# A minibinder against the sulfur carrier protein ThiS

ThiS, here from Streptomyces, is a small protein that carries sulfur in thiamine biosynthesis. The site considered is a largely nonpolar patch of strands, bordered by loops and a few charged side chains.

Target sequence: MNVPLNVPPVNTPAADAPPAAGPQVRVSVNGEPRGIAPGTTLDVLVTGFTSAPSGVAAAVNETVVPRGFWPRTALADGDRVEILTAVQGG

Starting minibinder, 69 residues: MPRKQRQVIADLERFLRDERAVLGEELFAYFARQIEILRRDPTDFMRNAQMILIHMDDAIEEKRREAAQ

All structures and outcomes here are computed rather than measured, with binding assessed from the interfaces of modelled complexes.

On the target, Ala57 and Leu84 form the floor of the site, beside a loop carrying Glu62, Val64 and Pro66, while Gly55 and Arg67 mark one edge. The binder lays helix 3 across the floor and rests helix 1 against the loop. Each candidate is made from, and compared with, the template, meaning the best design so far. Residues below belong to the binder unless identified as the target's.

## The Arg67 edge and the strand floor of ThiS

Candidate 1, p.Lys4His + p.Asp58Tyr, is predicted to be advantageous and becomes the template. In helix 1, His4 trades lysine's salt bridge with target Glu62 for a hydrogen bond to that residue's backbone. In helix 3, Tyr58 gives up aspartate's hydrogen bond to the target Gly55 backbone and its salt bridge with target Arg67. The gain may come from position 4, but neither mutation is isolated.

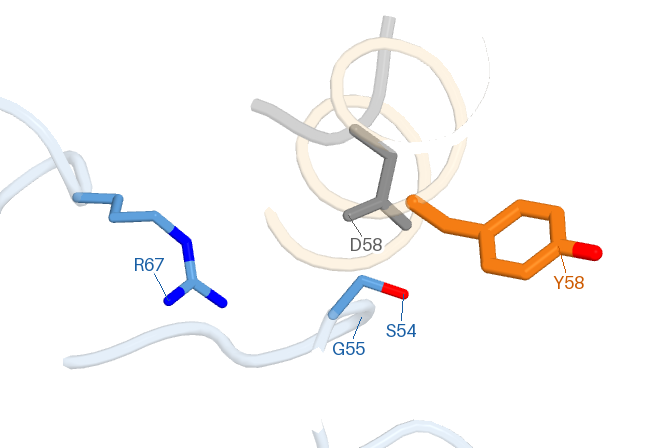
The p.Asp58Tyr mutation, with the old side chain gray, the new one orange, and target Ser54, Gly55 and Arg67 blue. Here and below, any dashes link polar atoms that lie close in one sampled model; the description keeps to bonds found in a majority of the models.

With p.Phe15His + p.Gln50Leu, candidate 2, predicted binding is greatly reduced. In the template, Phe15 rests on target Pro66, and Gln50 hydrogen-bonds to the backbone of target Glu82. No reliable binding arrangement emerges, so contacts cannot explain the loss.

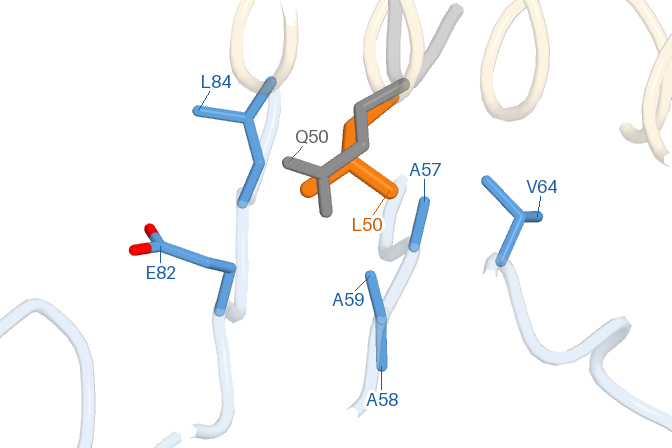
The p.Gln50Leu mutation with target Ala57, Glu82 and Leu84.

Candidate 3, p.Phe15His + p.Glu26Gly + p.Tyr58Asp, is expected to be a much stronger binder and takes over as template. Asp58 recovers both polar contacts, and Asp57 again hydrogen-bonds to the backbone of target Arg67. His15 stays against target Pro66, while position 26, in helix 2, makes no lasting target contact. The restored polar network plausibly helps, though the three mutations cannot be separated.

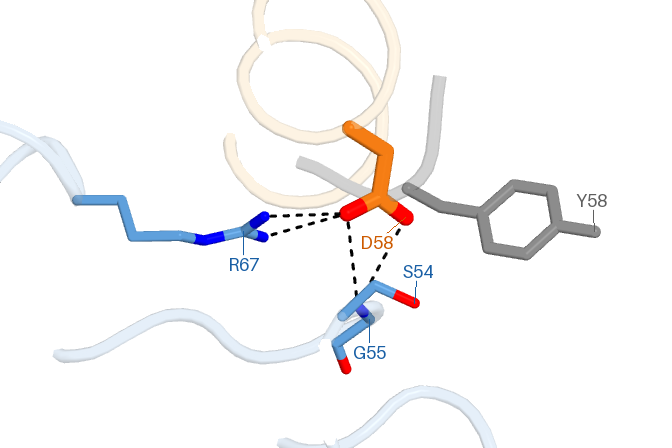
The p.Tyr58Asp mutation beside target Ser54, Gly55 and Arg67.

On its own, p.Gln50Leu is predicted to be beneficial, making candidate 4 the template. Leucine forfeits the hydrogen bond to target Glu82 but keeps target Ala57 and Leu84 and adds target Ala58, suggesting that nonpolar coverage matters more here. His15 and Leu50, the pair from candidate 2, now sit alongside Gly26 and Asp58, so their effect apparently depends on background.

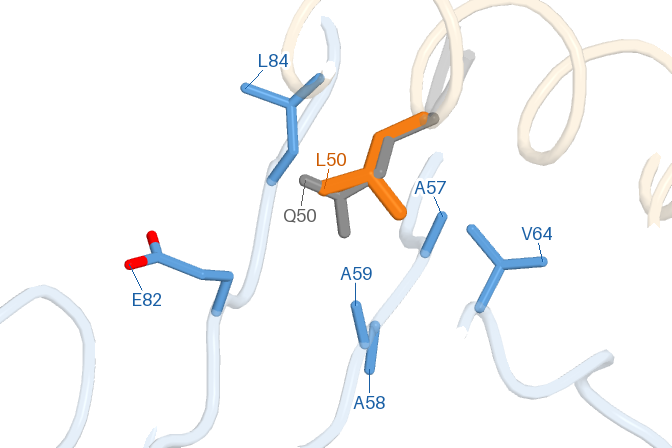
The p.Gln50Leu mutation over target Ala57, Ala58 and Leu84.

Candidate 5, p.Asp58Glu, is predicted to be severely damaging. The charge is conserved, yet Glu58 only grazes target Gly55, and both the hydrogen bond and the salt bridge disappear. One extra methylene probably carries the carboxylate out of register.

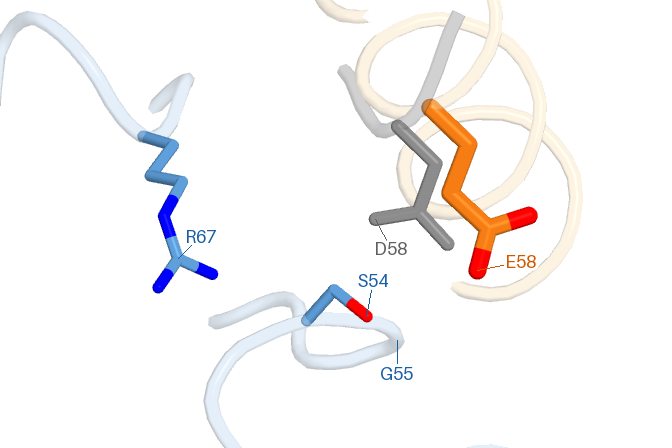
The p.Asp58Glu mutation near target Gly55 and Arg67.

## The face of helix 3 and the neighbouring target loop

Candidate 6, p.Leu53Trp + p.Ile54Met + p.Asp57Trp, is expected to be a far weaker binder. In the template, Leu53 and Ile54 meet over target Ala57, and Asp57 engages target Arg67. The variant finds no convincing placement, perhaps because two tryptophans overfill this close-fitting face.

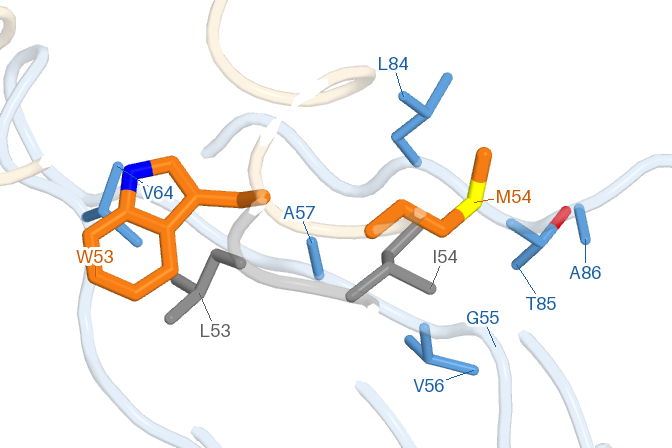
The p.Leu53Trp + p.Ile54Met mutations with target Ala57, Val64 and Leu84.

Predicted binding is sharply reduced by p.His15Tyr + p.Met46Ile, candidate 7. Tyr15 still lies on target Pro66, and Ile46 retains target Glu62 while reaching target Glu82. Glu61 loses its packing against target Arg67, but these modest changes hardly explain so large a fall.

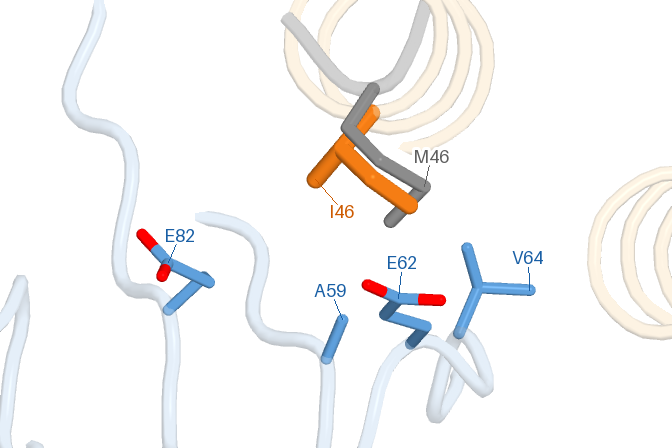
The p.Met46Ile mutation beside target Glu62 and Glu82.

The combination p.Leu50Tyr + p.Met51Leu + p.Asp57Glu, candidate 8, is predicted to be highly deleterious. It alters two residues that lean on target Leu84 and lengthens the acid bonded to the target Arg67 backbone. Crowding or a misplaced carboxylate could be responsible, but the modelled complex is too uncertain to tell.

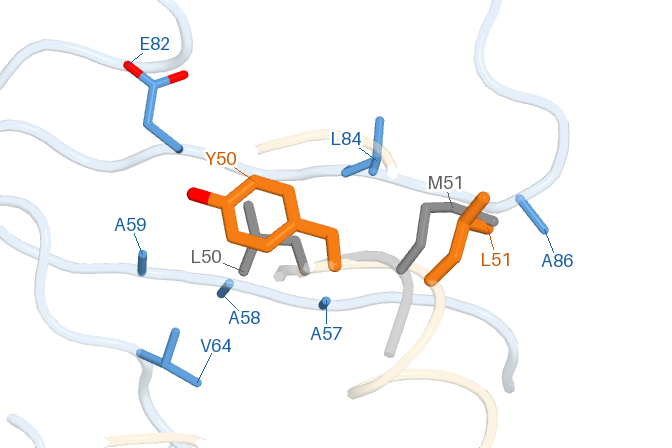
The p.Leu50Tyr + p.Met51Leu mutations over target Ala57, Leu84 and Ala86.

Candidate 9, p.Val8His + p.Asp11Met, has much reduced predicted binding. Both original helix 1 residues merely brush the target loop around Val64. Larger side chains yield no dependable complex, so a light contact need not mean there is room to fill.

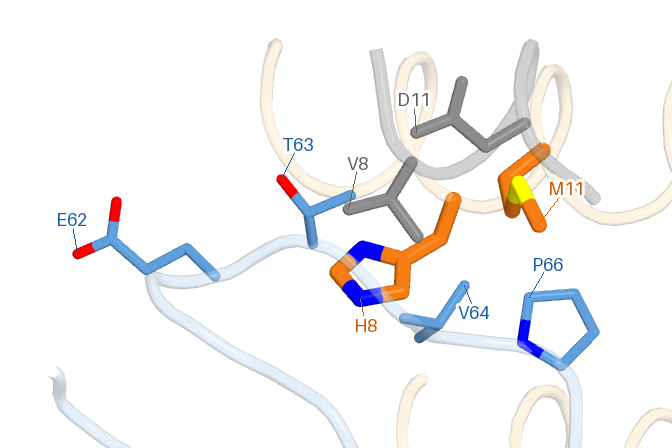
The p.Val8His + p.Asp11Met mutations along target Glu62, Thr63 and Val64.

The single mutation p.Leu50Lys, candidate 10, is predicted to be strongly damaging. Lysine gains a salt bridge with target Glu82 but loses target Ala58. The ion pair probably cannot repay the cost of drawing a charge out of water onto a nonpolar floor.

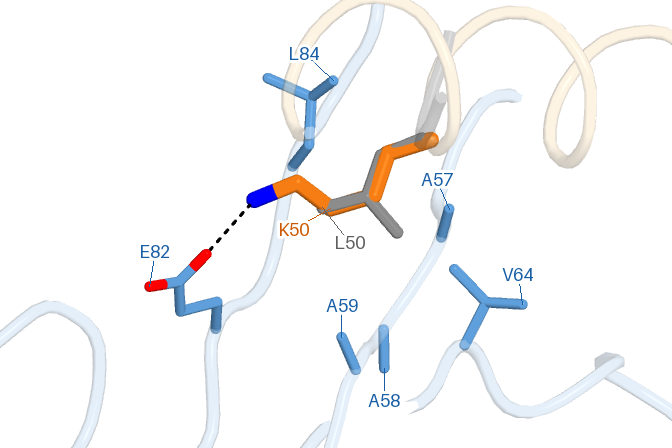
The p.Leu50Lys mutation with target Ala58, Glu82 and Leu84.

A much weaker binder is expected from p.Ile54Trp + p.Glu61Tyr, candidate 11. Trp54 lacks isoleucine's contact with target Leu84, and Tyr61 scarcely reaches target Arg67, which loses its salt bridges to both positions 58 and 61. Poorer fit and lost charge pairing may both contribute.

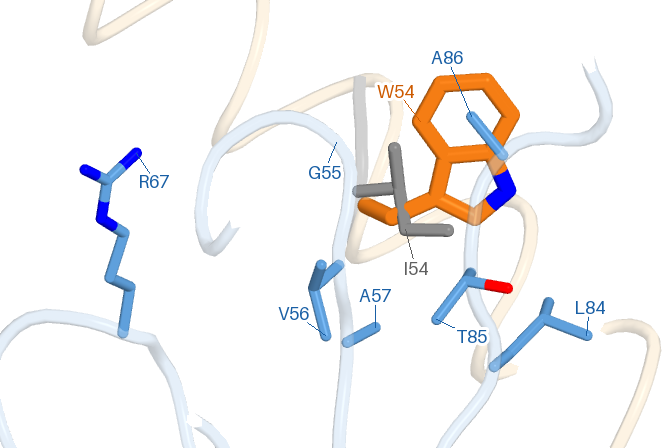
The p.Ile54Trp mutation among target Gly55, Ala57, Arg67 and Leu84.

Candidate 12, p.Glu13Arg + p.Ile54Met + p.Glu61Ile, is predicted to be roughly neutral and is not carried forward. Position 13 stays off the interface. Flexible Met54 covers much of isoleucine's footprint, including target Leu84, and Ile61 lies against target Arg67. The same two salt bridges vanish, hinting that their loss alone does not explain candidate 11.

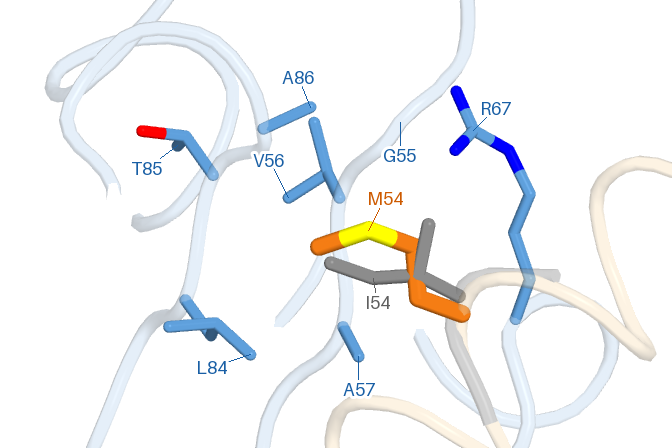
The p.Ile54Met mutation among target Val56, Leu84, Thr85 and Ala86.

Predicted binding is essentially unchanged by p.Met51Leu, candidate 13, and the template stays. Either nonpolar side chain covers target Leu84. This points to positions 50 and 57 as likelier causes of the loss in candidate 8.

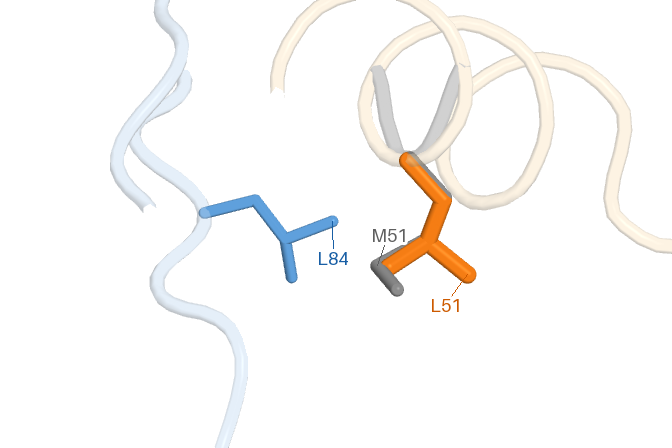
The p.Met51Leu mutation beside target Leu84.

## The rims and centre of the site

Candidate 14, p.His15Phe + p.Asp58Asn, is predicted to be markedly deleterious. Phe15 keeps target Pro66 and adds target Val64, but uncharged Asn58 makes neither of aspartate's polar contacts, and Glu61 also parts from target Arg67. Disruption of that edge seems the likelier cause.

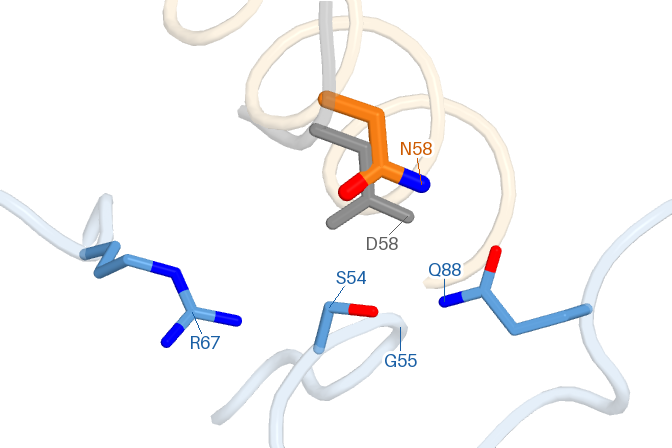
The p.Asp58Asn mutation near target Ser54, Gly55 and Arg67.

For p.Asp57Val + p.Asp58Trp, candidate 15, predicted binding is drastically reduced. Neither replacement side chain can accept the hydrogen bonds that the aspartates take from the target backbone at Arg67 and Gly55, which may be why no credible complex forms.

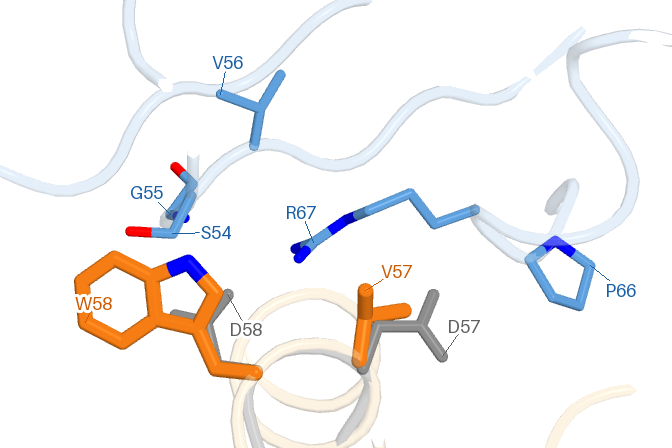
The p.Asp57Val + p.Asp58Trp variant laid onto the template's pose, with target Gly55, Pro66 and Arg67.

Candidate 16, p.Leu12Ile + p.Leu50Ala, is expected to be a considerably weaker binder. Ile12 lacks leucine's steady contact with target Val64, while Ala50 falls short of target Ala57 and Ala58. Nonpolar packing appears to thin under both helices.

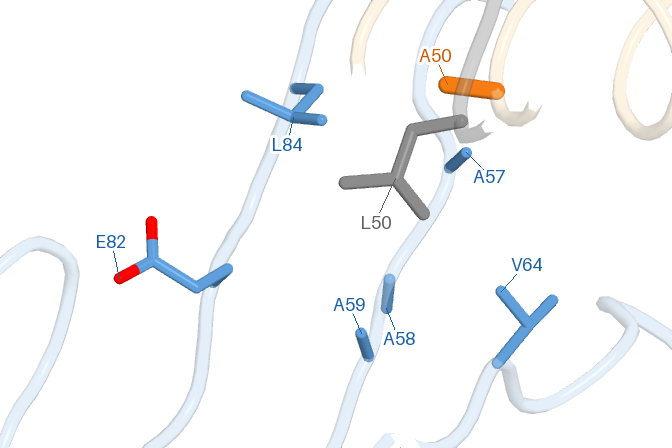
The p.Leu50Ala mutation over target Ala57, Ala58 and Leu84.

Together, p.Leu12Gly + p.Met46Gln + p.Glu61Val are predicted to be very damaging in candidate 17. They replace the partners of target Val64, Glu62 and Arg67, respectively, and glycine may also loosen helix 1. Without a trustworthy placement, the causes remain unresolved.

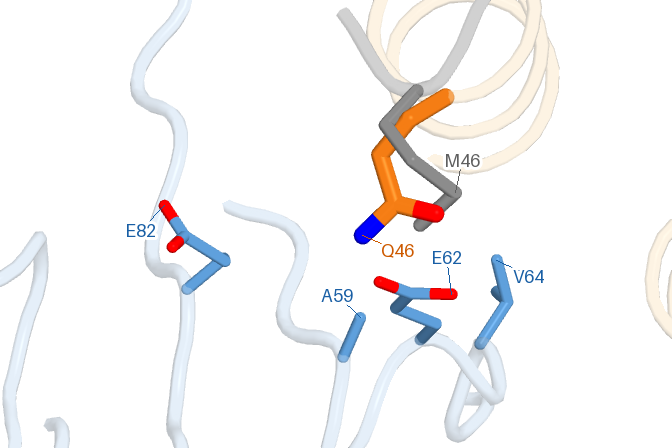
The p.Met46Gln mutation with target Ala59, Glu62 and Val64.

Candidate 18, p.His4Tyr + p.Met46Lys + p.Asp58Thr, is predicted to be strongly deleterious. His4 and Met46 lie near target Glu62, where lysine could in principle form a salt bridge, while threonine removes the charge facing target Arg67. No well-defined complex results, so no single mutation can be blamed.

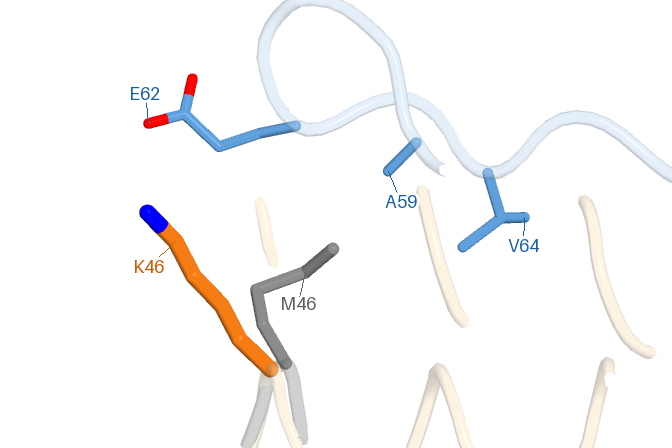
The p.Met46Lys mutation, with the variant laid onto the template's pose, near target Ala59, Glu62 and Val64.

## The whole interface

The best design is candidate 4, which differs from the start by p.Lys4His + p.Phe15His + p.Glu26Gly + p.Gln50Leu and is expected to be a far stronger binder.

Its sequence: MPRHQRQVIADLERHLRDERAVLGEGLFAYFARQIEILRRDPTDFMRNALMILIHMDDAIEEKRREAAQ

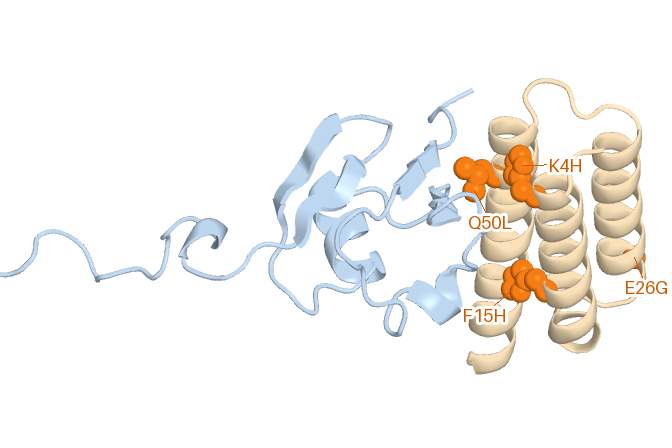
The complete complex, with ThiS pale blue, the binder pale orange and side chains that differ from the start as orange spheres.

The predictions favor a helix with medium-sized nonpolar side chains at positions 50, 51, 53 and 54, covering target Ala57 and Leu84. Leucine is preferred to glutamine or lysine at 50, and methionine or leucine serves at 51. Isoleucine suits 54, with methionine tolerated in one combination. Leu12, His15 and Met46 line the adjacent target loop, although their individual contributions are not isolated.

Facing target Gly55 and Arg67, the predictions favor the acidic cluster of Asp57, Asp58 and Glu61. The evidence is clearest for aspartate over glutamate at 58, while candidates 1 and 12 suggest that lost salt bridges can sometimes be offset. The changes to avoid are a positive charge at 50, a longer acid at 58 and, judging from combined mutations, alanine at 50 or bulky aromatic rings at 50, 53, 54 and 57.